# Designing a minibinder against a bacterial DNA-repair methyltransferase

The target is methylated-DNA--protein-cysteine methyltransferase from Bacteria.

Target sequence: MKFLTTPDYVRFTTPLGPMLAAATDQGICGLWFDGQRHQPDMAAWKQAPQHPLLQQTADFMDAYFAGGKLAFTLPLDLAGGTPFQQAVWQALLQIPPGATTSYGALSHSLGRPSAVRAVAGAVGRNPVSVLVPCHRVLGMDGSLTGYAGGLERKTALLQLEGVRV

Starting binder, an 83-residue minibinder: EREERRARALETIEKIEAKENFSWLDFLELREAALDLVETGAMTEDEATEAAAKIYSRSRGPSAYDRFRRMFRLLLARYREER

Computed backbone of the complex, before any changes:
């Protein structure tokens, strides 16, 4: 991930542990559980507890954990990813809460049926957990396979959305 | 039926209140029990919100109290809309 401008960030609690949200002037560029894999170096980032978009993000997460099937409408900034990563993440945004797909089906939808490993790598490097729904991608047999925030969290997110796992 | 639901909800609240560690399953049960107390008329929406937020925040620090209040009030609003 490359950030052309230094993000602002905020931390907040959730039922699945503390999270950090980050934004640029273009939108939400990050959302991570504490200790999540692939979290970037934040040494230069500015804590901004009053940032309106970050507070709206935390408020949305409250609503999400209250009900699970809410439409996300806040702006995202995914420009820090490669063109391939951005294409994968945009495809993830089409998976509604309560639905799942497989890595193979996702690769097919991108016109890249032979690139399943590369697609899986991009899915795992999703910078905006929950809002870009990489937790909705399963193995062909319905197995959880992996999640950057841990399989316990992937299970919980799917349960909240009404998916039996 | 209504009395059994109320009794189960109160029992659930007491069990969770006695716990030192608060799991994801406890969060789901607390939410459901608090909603049941409202539905059965045992508590007002405000009473249930405050009681559950207090329990939830006990081991999560002061900001968790306000977070839970927001989460539960959104749940209540959605519940009223669906009825």
């Amino acid at each position: 991930m490359k950030f052309l401008t230094t993000p602002d960030y905020v931390r907040f609690t959730t039922p699945l542990g503390p999270m950090l949200a980050a934004a640029t002037d273009q939108g939400i560029c990050g959302l991570w559980f504490d200790g999540q894999r692939h979290q970037p170096d934040m040494a230069a980032w500015k804590q901004a507890p009053q940032h309106p978009l970050l507070q709206q993000t935390a408020d949305f997460m409250d609503a999400y954990f209250a009900g699970g099937k809410l439409a996300f409408t806040l702006p995202l900034d995914l420009a820090g990813g490669t063109p391939f990563q951005q294409a994968v993440w945009q495809a993830l945004l089409q998976i509604p809460p309560g639905a799942t797909t497989s890595y193979g089906a996702l690769s097919h939808s991108l016109g890249r049926p032979s690139a399943v490993r590369a697609v899986a790598g991009a899915v795992g490097r999703n910078p905006v957990s929950v809002l870009v729904p990489c937790h909705r991608v399963l193995g062909m047999d319905g197995s959880l396979t992996g999640y950057a925030g841990g399989l316990e969290r992937k299970t919980a997110l799917l349960q909240l959305e009404g998916v039996r796992v | 039926e209504r009395e059994e639901r109320r009794a189960r909800a109160l029992e659930t609240i007491e069990k969770i209140e006695a716990k030192e560690n608060f799991s994801w399953l406890d969060f789901l049960e607390l939410r459901e029990a608090a909603l049941d107390l409202v539905e059965t008329g045992a508590m007002t929406e405000d009473e249930a919100t405050e009681a559950a937020a207090k329990i939830y925040s006990r081991s999560r620090g002061p900001s968790a109290y306000d977070r839970f209040r927001r989460m539960f009030r959104l749940l209540l609003a959605r519940y009223r809309e669906e009825r």

Every structure and every binding effect described here is computed, not measured.

## 1. L to A at position 75

This replacement on the binder's helix 4 ranks worse than the starting design, which remains the template. L75 makes only marginal contact with the target's A66, whereas A75 rests against it more firmly. Binder R60 also gains a side-chain hydrogen bond to the backbone of target P15. These contacts look like small gains, so they do not explain the lower ranking.

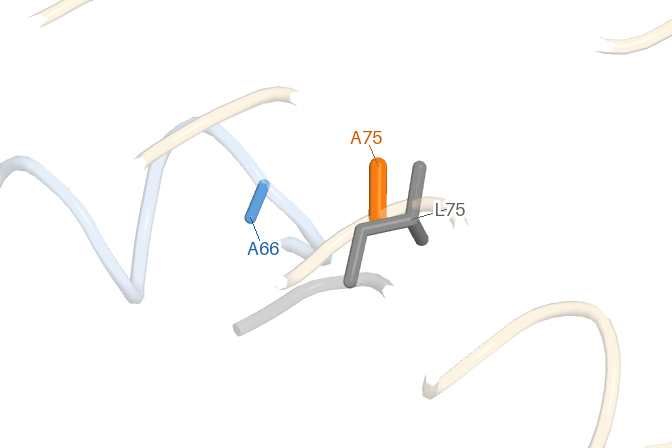
L to A at position 75, with target residue A66; the old side chain is gray, the new one orange and the target blue. The close-ups each come from a single predicted structure, whose polar contacts are dashed; the description keeps to bonds found in a majority of the models.

## 2. L to N at position 74

One position earlier on helix 4, asparagine in place of leucine is predicted to destabilize the complex, and the template stands. Both side chains pack against the target's A63. Nearby, binder M71 shifts, giving up P15 for the target's F65 and A66. A likely reason for the loss is polarity: asparagine's amide is a poorer partner for an alanine than leucine's greasy side chain.

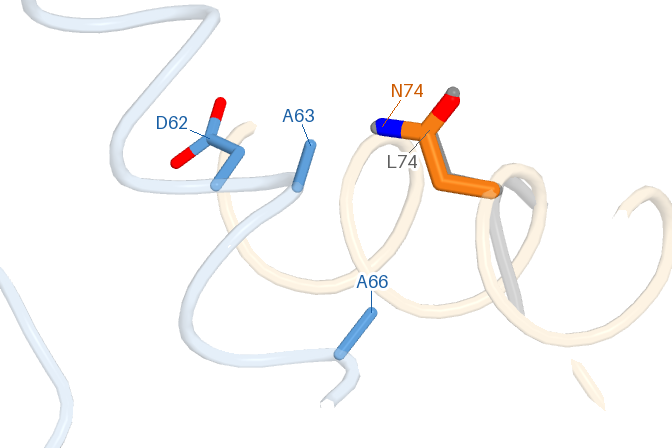
L to N at position 74, with target residues D62, A63 and A66.

## 3. R to A at position 31

On helix 2, this replacement ranks far worse, so the template is unchanged. The R31 side chain hydrogen-bonds to the backbone of the target's F65 and A66. With A31, the model no longer settles on a trustworthy placement of the binder. Alanine's small, nonpolar side chain cannot make those hydrogen bonds, which probably contributes.

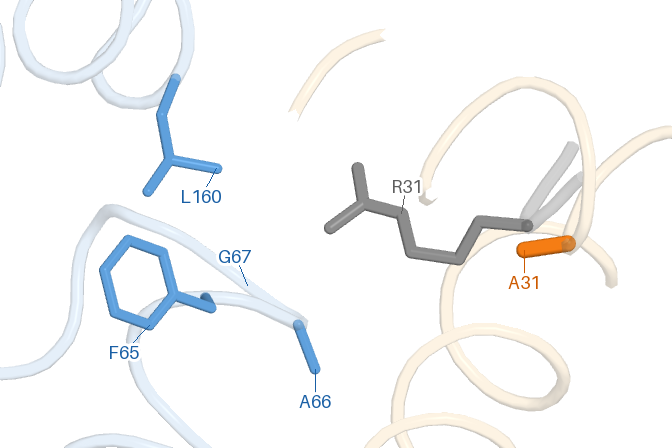
R to A at position 31, with target residues F65, A66, G67 and L160.

## 4. R to Y at position 31

Tyrosine at the same position is also predicted to destabilize the complex strongly, and the template is kept. Again the hydrogen bonds from R31 to the backbone of target F65 and A66 have no dependable successor, because the binder's placement is uncertain. Tyrosine can form hydrogen bonds, but it is a bulky ring without arginine's charge, and it is probably a poor substitute here.

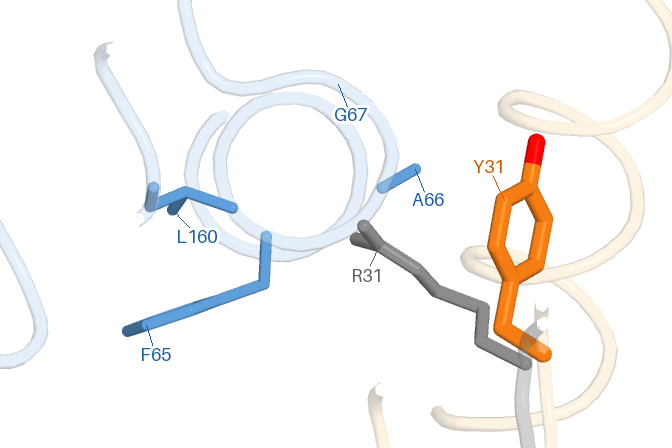
R to Y at position 31, laid onto the earlier design's pose, with target residues F65, A66, G67 and L160.

## 5. M to L at position 71

This exchange of one hydrophobic residue for another on helix 4 ranks far worse, and the template does not move. M71 packs against the target's P15 and D62. L71 yields no reliable pose in which to look for replacement contacts. Since both side chains are hydrophobic, shape is the likelier issue: leucine is shorter and branched, methionine long and flexible.

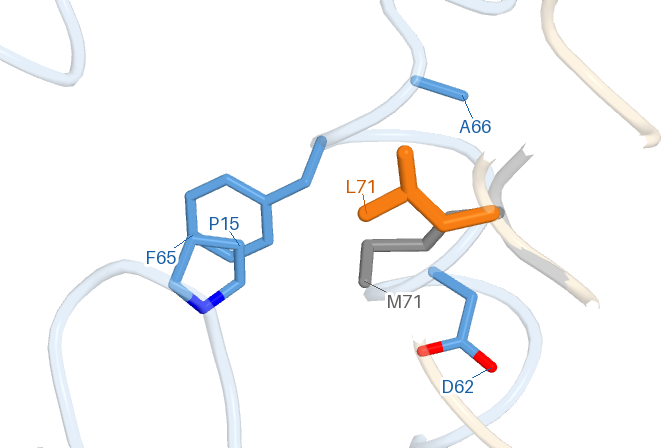
M to L at position 71, with target residues P15, D62, F65 and A66.

## 6. R to I at position 70

Isoleucine for arginine on helix 4 is predicted to destabilize the complex severely, leaving the template in place. R70 packs on the target's D59 and D62 and forms salt bridges with both. The model of the I70 design is too uncertain to show what takes their place. Isoleucine has no charge to offer two acidic residues, a plausible cause of the drop.

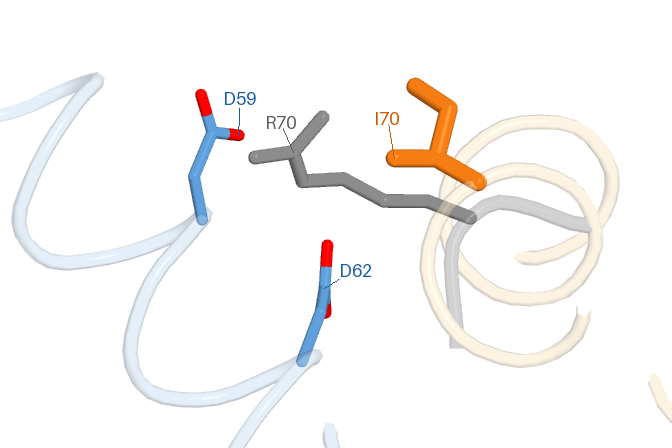
R to I at position 70, laid onto the earlier design's pose, with target residues D59 and D62.

## 7. Y to L at position 56, R to Q at position 70, L to I at position 75

Together these three replacements rank far worse, and the template is retained. Y56, on helix 3, packs on target P15; R70 holds the target's D59 and D62 through salt bridges; L75 only grazes target A66. None of the new side chains can be placed with confidence. Losing the positive charge at position 70 may matter, but this design cannot divide the blame among the three.

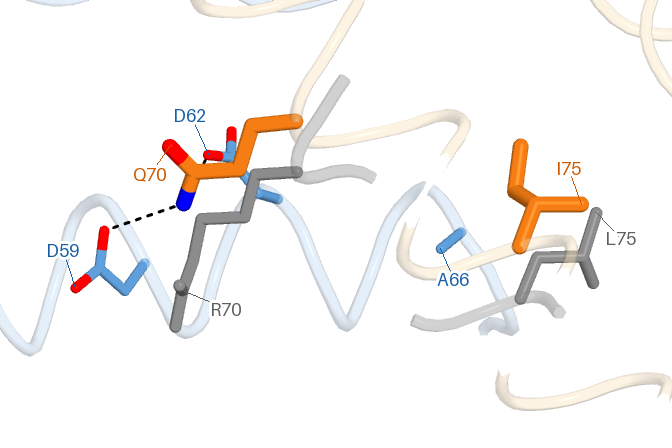
R to Q at position 70 and L to I at position 75, with target residues D59, D62 and A66.

## 8. W to K at position 24, R to Y at position 31, R to I at position 67

This trio is also predicted to destabilize the complex by a wide margin, so the template carries on. W24 on helix 2 packs on the target's P15, L16, F65, A156 and L160. R31 bonds to the backbone of target F65 and A66. R67 on helix 4 packs on target A58 and D62, hydrogen-bonds to the backbone of A58, and forms salt bridges with D59 and D62. No dependable pose emerges for the new design. An aromatic anchor and two positive charges disappear at once, and their separate effects cannot be told apart.

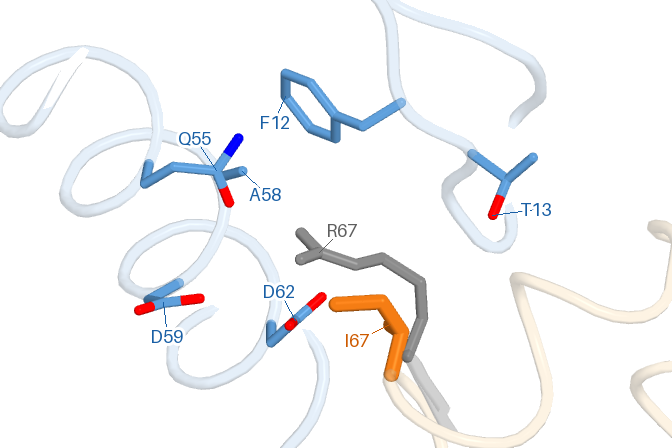
R to I at position 67, laid onto the earlier design's pose, with target residues F12, T13, Q55, A58, D59 and D62.

## 9. Y to L at position 56

Made alone on helix 3, this replacement ranks far better and becomes the new template. Y56 packs on the target's P15, while L56 has no lasting contact with the target. The gains lie elsewhere: binder A64 now packs on target T13, and binder F68 on target T13 and T14. Removing the bulky tyrosine ring may let helix 4 sit closer to this loop.

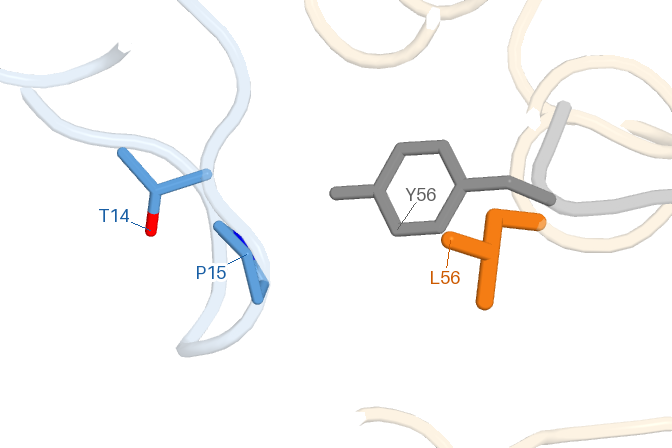
Y to L at position 56, with target residues T14 and P15.

## 10. R to I at position 78

On the template with L56, this helix 4 replacement ranks worse and is not carried forward. The R78 side chain hydrogen-bonds to the backbone of target A66 and packs on G67; I78 only packs on A66. Binder W24 shifts too, losing target F65, A156 and a hydrogen bond to Q159, while gaining contacts with G17 and E152, including a hydrogen bond from its own backbone to E152. Isoleucine's inability to hydrogen-bond through its side chain probably costs something.

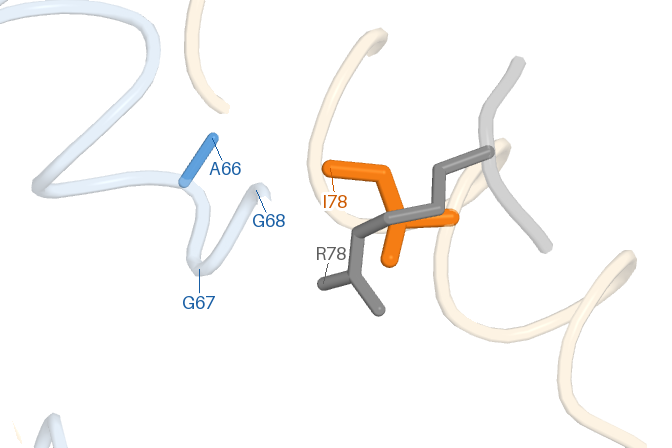
R to I at position 78, with target residues A66, G67 and G68.

## 11. R to T at position 70

Threonine here is predicted to destabilize the complex strongly, and the L56 design remains the template. As before, R70 packs on the target's D59 and D62 and pairs with both through salt bridges. The T70 design has no well-defined placement on the target. Threonine is polar but short and uncharged, so it cannot replace that pairing.

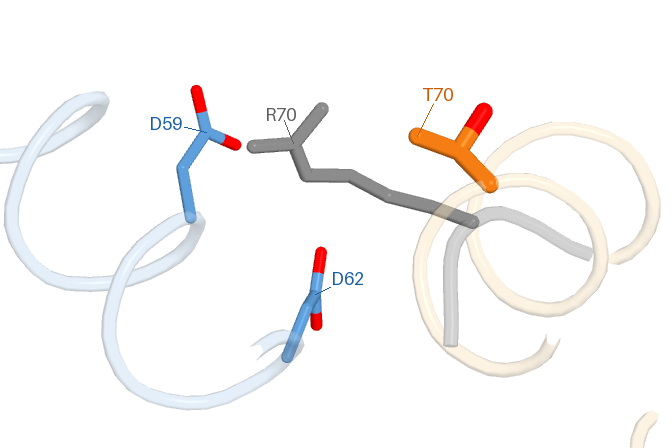
R to T at position 70, laid onto the earlier design's pose, with target residues D59 and D62.

## 12. R to Y at position 67, F to Q at position 68, R to N at position 70

These three neighboring replacements on helix 4 rank far worse together, and the template stays. The binder is modelled in a different pose. Y67 leaves target A58, D59 and D62, and instead packs on L78 and hydrogen-bonds to the backbone of L76 and L78. Q68 loses F68's packing on target T13, T14 and P15, and N70 only brushes Q90. With two arginines gone, the pull toward the acidic pair is probably weaker, though the share of each replacement is unknown.

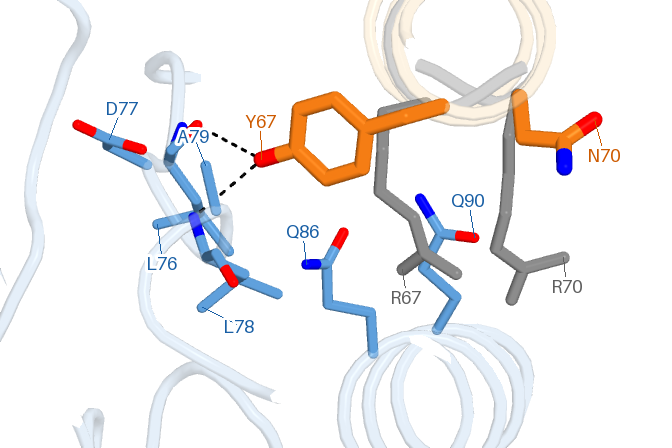
R to Y at position 67 and R to N at position 70, with the old binder laid onto the new pose and target residues L76, D77, L78, A79, Q86 and Q90.

## 13. F to Y at position 68

Tyrosine for phenylalanine on helix 4 ranks better, and the design with L56 and Y68 becomes the template. F68 packs on the target's T13, T14 and P15; Y68 keeps T13 and P15 but not T14. The aromatic ring is preserved, and the added hydroxyl may suit a surface that includes polar threonines.

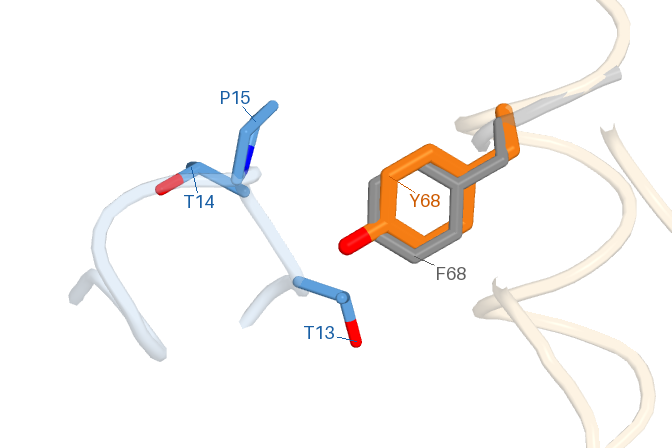
F to Y at position 68, with target residues T13, T14 and P15.

## 14. R to K at position 67

Although it preserves the positive charge, this replacement is predicted to destabilize the complex strongly, and the template is not updated. R67 hydrogen-bonds to the backbone of target A58, packs on A58 and D62, and forms salt bridges with D59 and D62. K67 gives no confident placement. Charge alone seems insufficient: lysine's single amine offers fewer hydrogen bonds than arginine's larger head group.

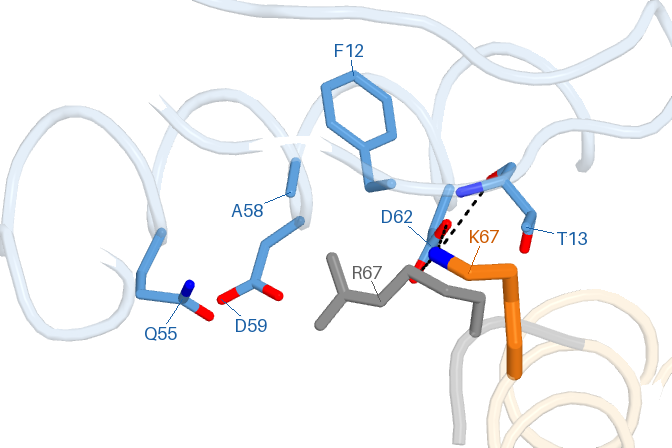
R to K at position 67, with target residues F12, T13, Q55, A58, D59 and D62.

## 15. M to L at position 71

Tried again, now beside L56 and Y68, this replacement still ranks far worse, and the template holds. M71 packs on target P15 and D62 as it did originally, and L71 again leaves the binder without a reliable pose. The shape difference between the two side chains remains the simplest explanation.

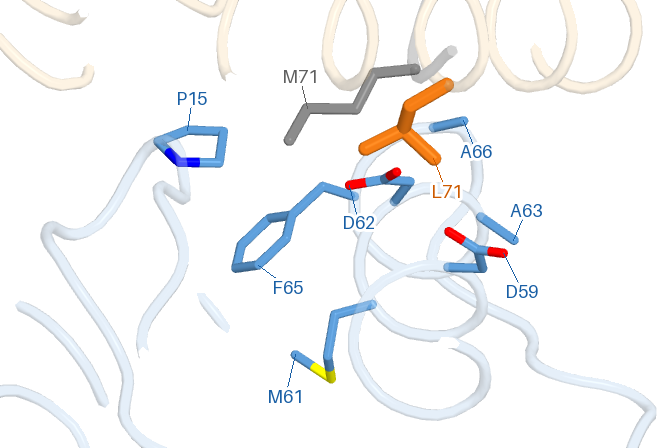
M to L at position 71, laid onto the earlier design's pose, with target residues P15, D59, M61, D62, A63, F65 and A66.

## 16. R to A at position 78

Cutting this helix 4 side chain back to alanine is predicted to destabilize the complex strongly; the template is unaltered. The R78 side chain hydrogen-bonds to the backbone of target A66. The A78 design cannot be positioned with confidence. Alanine, like isoleucine, has no side-chain group to make that bond.

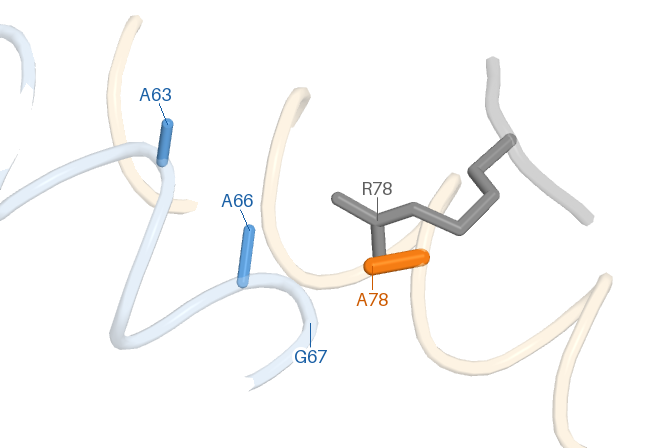
R to A at position 78, laid onto the earlier design's pose, with target residues A63, A66 and G67.

## 17. W to F at position 24, L to E at position 25, E to S at position 82

This combination ranks better and becomes the template. On helix 2, F24 keeps W24's packing on target P15, L16, F65 and A156. Positions 25 and 82 have no steady target contact before or after. Elsewhere, binder F27 gains packing on target F65, and the R78 side chain gains a hydrogen bond to the backbone of A63. Phenylalanine evidently preserves the aromatic packing in the model, but the improvement cannot be assigned to any one replacement.

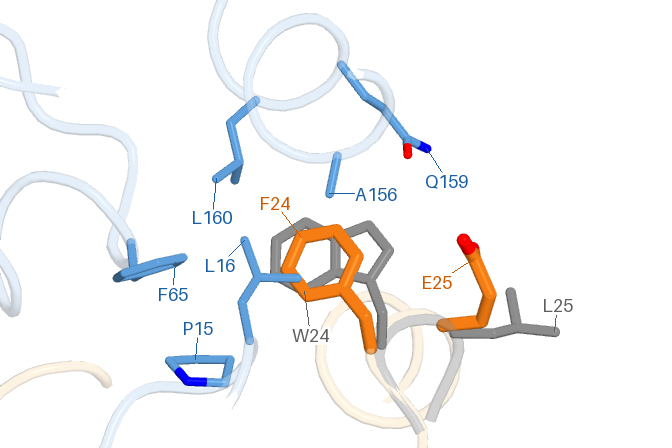
W to F at position 24 and L to E at position 25, with target residues P15, L16, F65, A156, Q159 and L160.

## The best design

The last design is the overall best, predicted to rank far better than the start. It carries F24, E25, L56, Y68 and S82.

Final binder: EREERRARALETIEKIEAKENFSFEDFLELREAALDLVETGAMTEDEATEAAAKILSRSRGPSAYDRYRRMFRLLLARYRESR

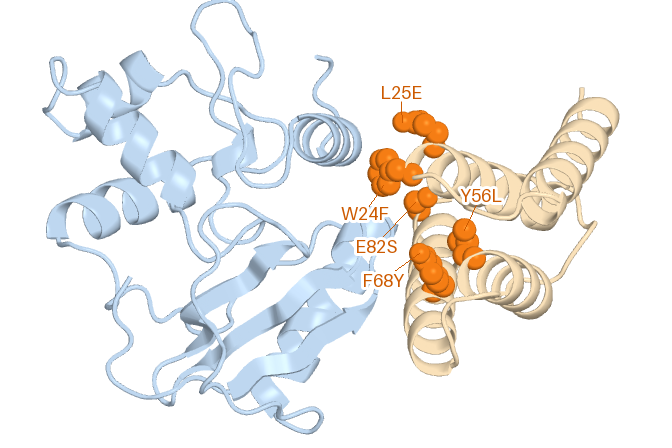
The whole final complex, with the target pale blue, the binder pale orange and the side chains that differ from the start shown as orange spheres.

## What this target wants from a binder

The predictions favor arginine at binder positions 67 and 70, facing the target's acidic D59 and D62. At 70, uncharged isoleucine and threonine each fail alone; at 67, even lysine does. Arginine is also favored at 31 and 78, where its side chain reaches the target's backbone around A63 to A66. Alanine is heavily penalized at both.

Around target P15, the predictions favor hydrophobic and aromatic side chains: phenylalanine at 24 and 27, tyrosine at 68, and methionine at 71, where leucine fails twice. The evidence at 24 is less certain, because its replacements were tested only in company, and 27 was never varied. Leucine is preferred to asparagine at 74, beside target A63, and to alanine at 75, for reasons the contacts leave unclear.

Contact is not always worth keeping: at 56, leucine touches the target less than tyrosine does, yet is strongly favored. The main things to avoid are removing the arginines and assuming that a chemically similar side chain will fit.